# Mutations in a minibinder against human growth/differentiation factor 15

Target, growth/differentiation factor 15 (GDF15): ARARNGDHCPLGPGRCCRLHTVRASLEDLGWADWVLSPREVQVTMCIGACPSQFRAANMHAQIKTSLHRLKPDTVPAPCCVPASYNPMVLIQKTDTGVSLQTYDDLLAKDCHCI

Starting 77-residue binder: MDEIIRQIREAIAENVDEISKYLPLNTVNRFPLLDGYTVDLIRFIKDSGRNAIRYIVYDKDGNVVSEDEFVGKKPLQ

The two are predicted to dock like this:
Amino acid sequence: ARARNGDHCPLGPGRCCRLHTVRASLEDLGWADWVLSPREVQVTMCIGACPSQFRAANMHAQIKTSLHRLKPDTVPAPCCVPASYNPMVLIQKTDTGVSLQTYDDLLAKDCHCI
Amino acid sequence: MDEIIRQIREAIAENVDEISKYLPLNTVNRFPLLDGYTVDLIRFIKDSGRNAIRYIVYDKDGNVVSEDEFVGKKPLQ
């Protein structure tokens, strides 16, 4: 009764905000003209519903979810977004050759509702 | 850092010939990684005539923490 910010999904398995992996080619992303590697990306992203008190990131999200219950047409439910990321390396074409770039905001690692 | 190195190895191993189109021969190409680490990429030609790319990852103090080389599938024509 005291667990106000829970990991239990009341909507059933797979319906609440969680990490998903989606395969995307460079063509799908529109990156084929500037990225050399990787040819496909296993993109991890956060998908799912944020029902009452499920993985609320902070007190604002807790208030938002409570107000959504009271006034659903005015206050939206929290959004499912990444809480942290894993690094990803891209090898890119440049005007002068090649660049190897490490991105620390590309692949979602954890998800929460905000 | 181990995951970044794994990704570098995979990227090079699978794409030696394509990357080689844009890397000058026998030249050190240095790129920053996270946490003060760096990586060097060096392209050279093997006796077989194939492109090869060597990488060397250094920590923030300049110590080598990983290195390897990968050979392309196509000889120069």

The target site comprised a largely hydrophobic surface on the strands between Pro87 and Thr102, and a neighbouring loop from Leu36 to Arg39. The binder covered it with its first helix and parts of its first two strands. All structures and effects on binding described here came from computational prediction, not from laboratory experiments.

## F31H, I42V and K73D

Phe31, in the binder's first strand, lay against target Val98, Ser99 and Leu100; Ile42 and Lys73 made no lasting contact. With these mutations, the binder was predicted to rank alongside the starting design, which remained the incumbent. His31 lost Val98 but hydrogen-bonded to the Leu100 backbone, possibly an even trade.

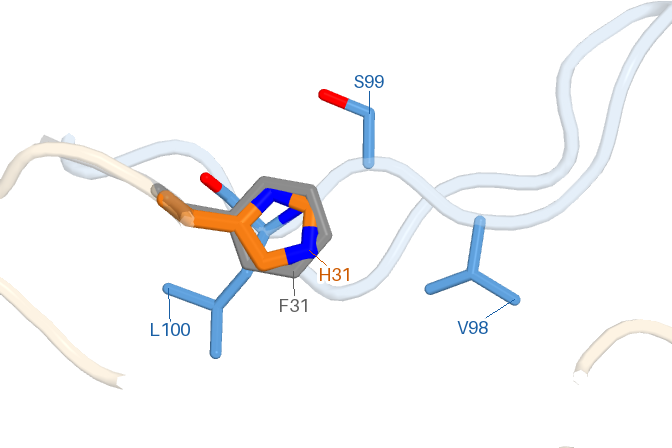
F31H beside target Val98, Ser99 and Leu100, with the old side chain gray, the new one orange and target residues blue. The close-ups each come from a single predicted structure, whose polar contacts are dashed; the text counts only contacts that most of the models share.

## Q7V, A11D and I19Y

In the binder's helix, Gln7 hydrogen-bonded to the backbone of target Pro87 and Val89, while Ala11 and Ile19 touched target Ile91. Together, the mutations were predicted to be severely detrimental to binding. The mutant could not be placed reliably; lost hydrogen bonds or a charge beside Ile91 may have contributed.

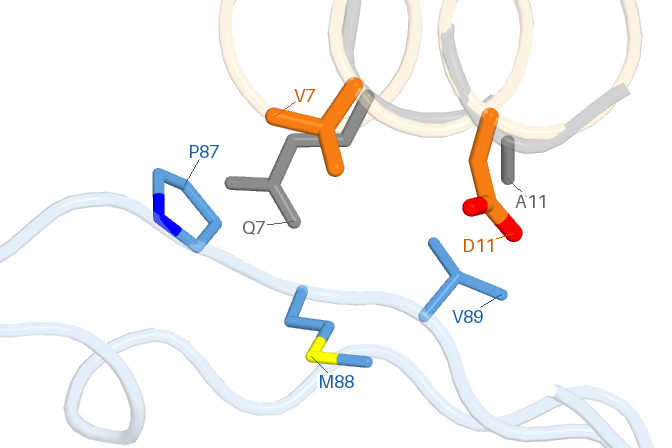
Q7V and A11D near target Pro87, Met88 and Val89, with the old binder overlaid on the new pose.

## A11N

Binder Ala11 offered target Ile91 only a methyl group. The computed binding call for A11N was a slight gain, and the mutant became the incumbent. Asn11 hydrogen-bonded to target Ser37 and the Val89 backbone, suggesting that the longer, polar residue helped by bridging loop and strand.

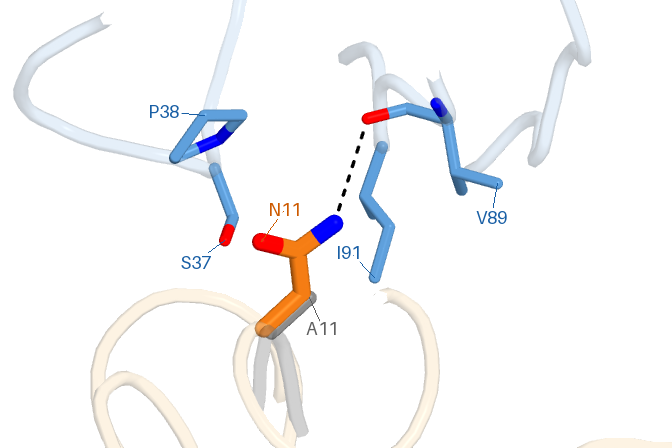
A11N among target Ser37, Pro38, Val89 and Ile91.

## Q7F, N15K and Y22T

Along the helix, Gln7 bonded to the target backbone, Asn15 met target Ser37 and Arg39, and Tyr22 rested on target Leu36, Lys93 and Gly97. With all three replaced, the binder was expected to rank far below the incumbent. No dependable pose emerged, so contacts could not explain the loss.

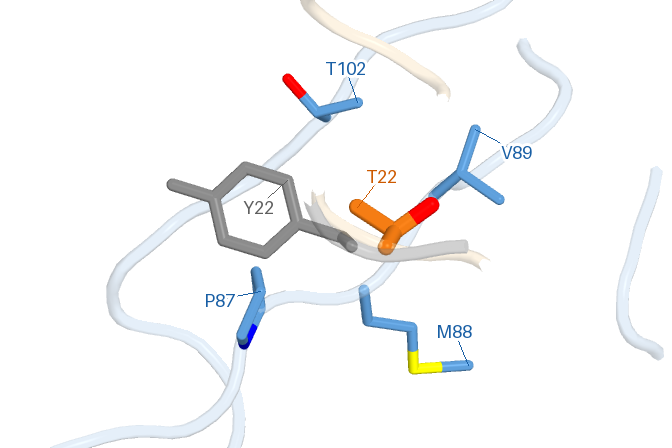
Y22T with target Pro87, Met88, Val89 and Thr102, the old binder superimposed on the new pose.

## Q7L, N15Y and F31N

Binder Gln7 and Phe31 engaged the target's strands, and Asn15 its loop. This combination was predicted to be detrimental to binding. Tyr15 and Asn31 bonded to the backbone of target Arg39 and Leu100, respectively. However, Leu7 could not reproduce glutamine's hydrogen bonds and Asn11 lost its bond to target Val89, which perhaps outweighed those additions.

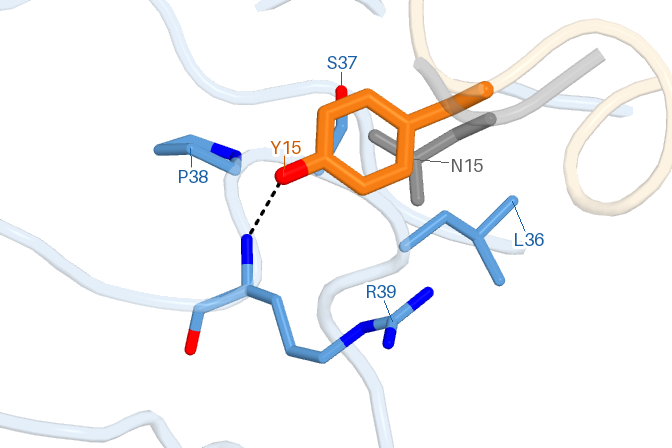
N15Y beside target Leu36, Ser37, Pro38 and Arg39.

## Y22Q

Tyr22, at the end of the binder's helix, contacted target Leu36, Lys93 and Gly97. The modelled binding call for Y22Q was a loss. Gln22 exchanged Leu36 for target Val98, and its polar amide probably suited these aliphatic surroundings less well than the ring had.

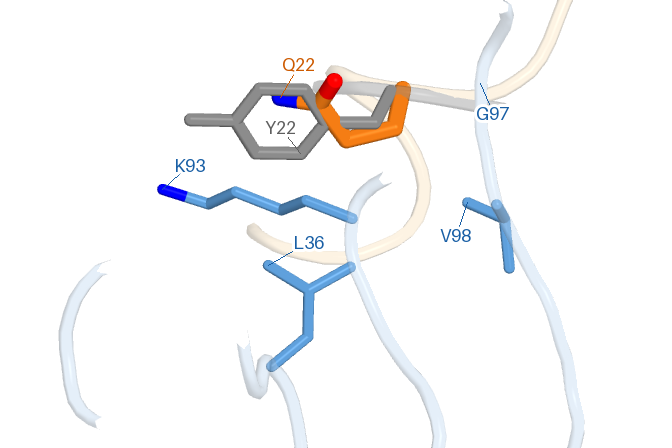
Y22Q among target Leu36, Lys93, Gly97 and Val98.

## E18I

Glu18, in the binder's helix, only grazed target Leu36. With E18I, the binder was predicted to rank level with the incumbent, which was retained. Ile18 leaned on target Leu36 and Arg39, but extra packing at this apparently peripheral position seemed to add little.

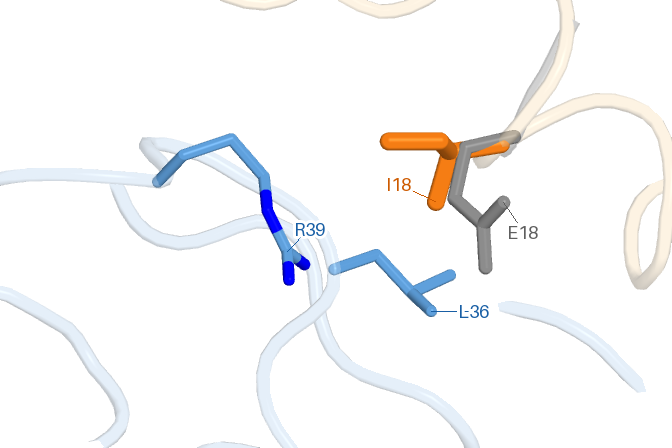
E18I beside target Leu36 and Arg39.

## N11I, I19S and Y22S

Binder Asn11 bridged target Ser37 and Val89, Ile19 covered target Ile91, and Tyr22 reached target Leu36 and Lys93. These mutations were predicted to be highly detrimental to binding. The mutant's placement was uncertain, plausibly because isoleucine lacked the bridging amide and the serines removed much nonpolar surface.

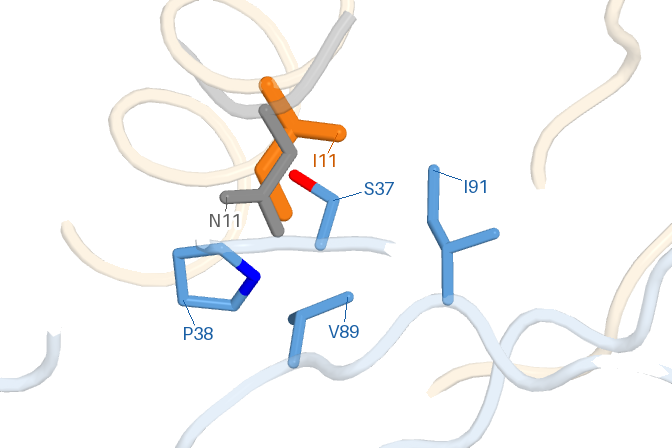
N11I with target Ser37, Pro38, Val89 and Ile91.

## N15S, T27E and L76V

Binder Asn15 hydrogen-bonded to target Ser37 and touched Arg39; Thr27 and Leu76, in binder loops, had no persistent contacts. The computed call was a gain, and all three mutations were carried forward. Ser15 kept the Ser37 bond, Asn11 lost its side-chain bond there, and binder Glu14 reached target Ser37 and Pro38. The smaller serine may have let the target loop settle closer, although its contribution was not isolated.

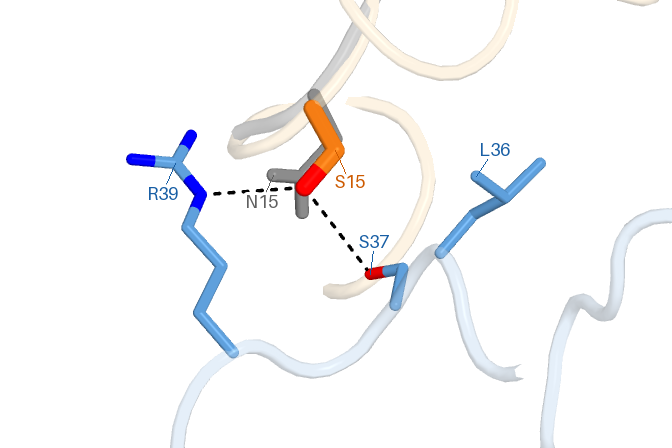
N15S near target Leu36, Ser37 and Arg39.

## D68E

Asp68, in the binder's fourth strand, lay away from the target. With D68E, the binder was expected to rank alongside the incumbent, and the mutation was dropped. Glu68 kept the charge and also stayed clear of the interface, probably explaining the tie.

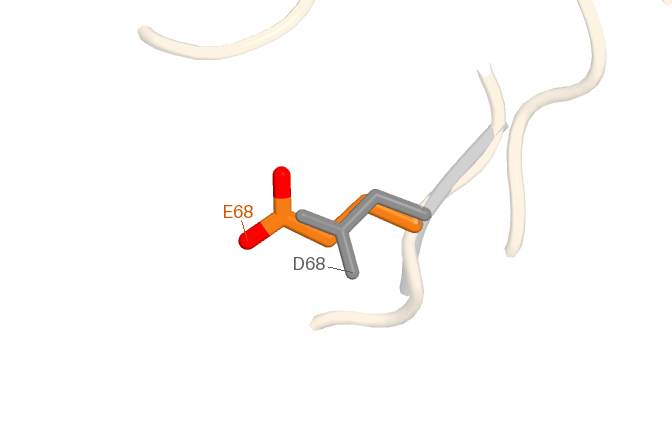
D68E, with no target residue near enough to draw.

## N11H, S15Y and L34T

Binder Asn11 bridged loop and strand, Ser15 bonded to target Ser37, and Leu34, in the first strand, touched target Thr102. The set was predicted to be strongly detrimental to binding. His11 preserved the bridge and Tyr15 lay along the target loop, but Glu14 lost its contacts there and Thr34 scarcely reached Thr102. Crowding by tyrosine or weaker strand packing could have been responsible.

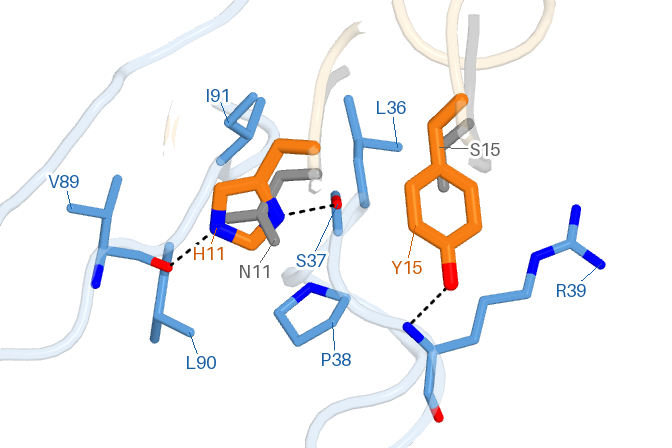
N11H and S15Y against target Leu36 to Arg39 and Val89 to Ile91.

## I12L, F70L and P75K

Ile12, in the binder's helix, only brushed target Ile91; Phe70 and Pro75 made no stable contact. The modelled call was a slight gain, making this mutant the incumbent. Leu12 settled onto Ile91 and binder Ile8 gained target Leu100. Better hydrophobic fit was a plausible cause, though the other mutations could have contributed.

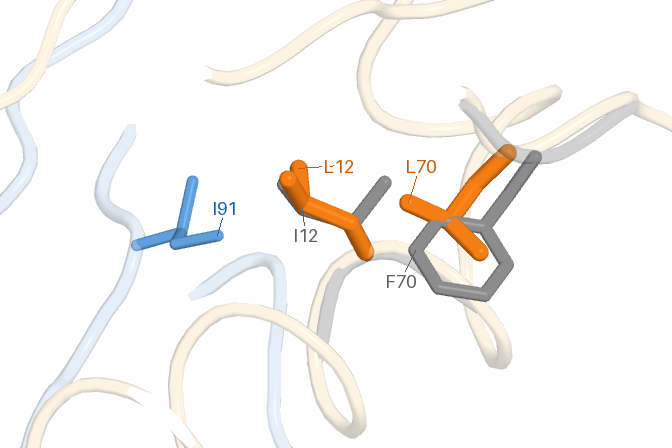
I12L and F70L, shown with target Ile91.

## E14D

Glu14, in the binder's helix, lay against target Pro38 and Arg39 and hydrogen-bonded to the latter's backbone. E14D was predicted to be detrimental to binding. Asp14 formed a salt bridge with Arg39 and bonded to it through its own backbone, but lost the original contacts. Reach apparently mattered more than charge pairing.

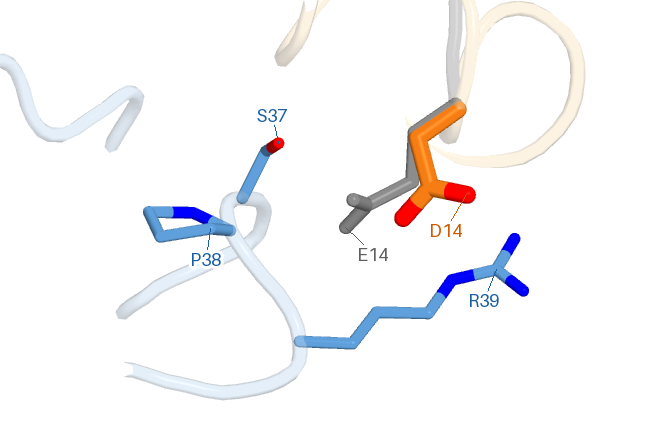
E14D beside target Ser37, Pro38 and Arg39.

## Y22M

Binder Tyr22 still contacted target Leu36, Lys93 and Gly97. The computed call for Y22M was no change, so tyrosine stayed. Met22 touched target Lys93, Gly97 and Val98, just as glutamine had, suggesting that nonpolar bulk counted for more than aromaticity.

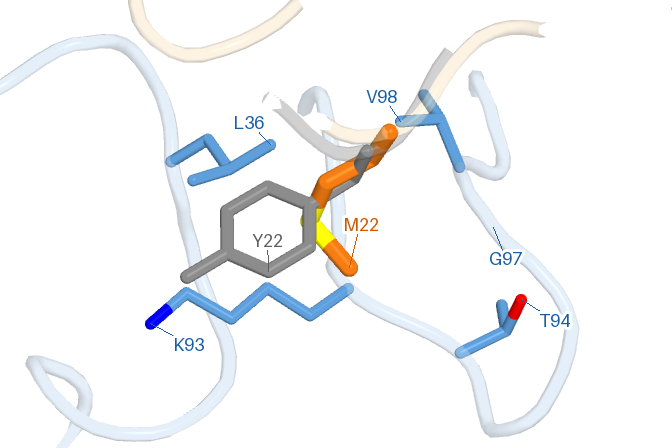
Y22M among target Leu36, Lys93, Thr94, Gly97 and Val98.

## N11F, S15Q and F31L

Binder Asn11 bonded to the target Val89 backbone, Ser15 now only skimmed the target loop, and Phe31 covered target Val98 to Leu100. With these mutations, the binder was predicted to rank alongside the incumbent, which was kept. Phe11 lost that bond but added packing against target Met88 and Val89, perhaps compensating. Gln15 touched target Ser37 and Arg39, and Leu31 retained phenylalanine's partners.

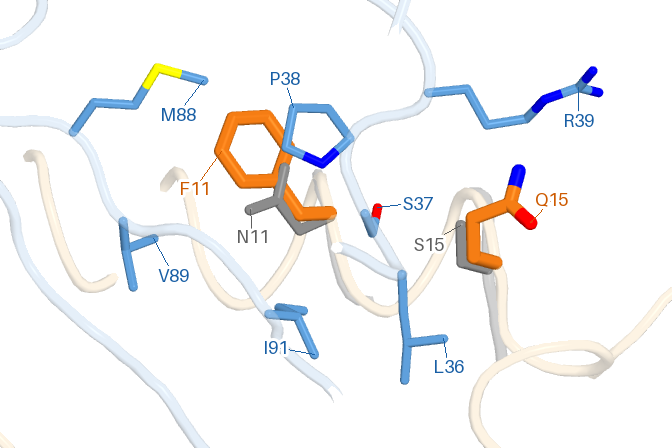
N11F and S15Q with target Leu36 to Arg39, Met88, Val89 and Ile91.

## The final design and the preferences of GDF15

The best design carried A11N, I12L, N15S, T27E, F70L, P75K and L76V. Its interface was modelled with confidence, and its predicted binding ranked far above that of the start.

Final sequence: MDEIIRQIRENLAESVDEISKYLPLNEVNRFPLLDGYTVDLIRFIKDSGRNAIRYIVYDKDGNVVSEDELVGKKKVQ

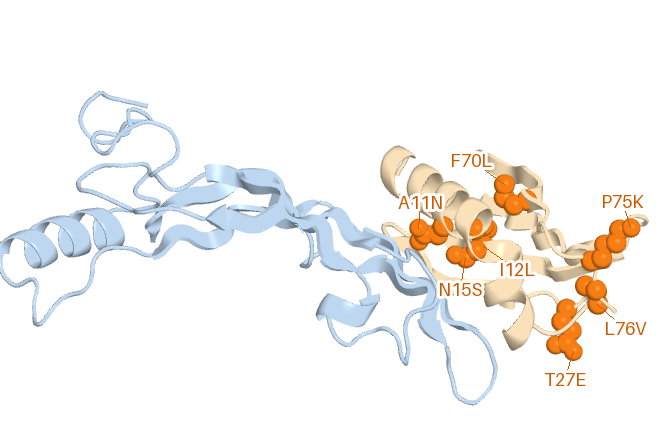
The final complex, with the target pale blue, the binder pale orange and side chains differing from the start as orange spheres.

The predictions favored a nonpolar face over the target's strands: binder Ile4, Ile8, Leu12 and Ile19 across target Pro87, Val89 and Ile91, and binder Leu23, Phe31, Leu34 and Val39 across target Val98 to Thr102. Binder position 22 suited tyrosine or methionine, while position 31 tolerated histidine or leucine within combined mutants.

Around this face, they favored hydrogen bonds to the target backbone from Gln7, Asn11 and Glu14, with a small serine at position 15, although Phe11 and Gln15 were tolerated together. They disfavored shortening Glu14 or placing glutamine at position 22. Every mutant that replaced Gln7 or Ile19, or introduced Tyr15, also fared worse, but none of those changes was tested alone.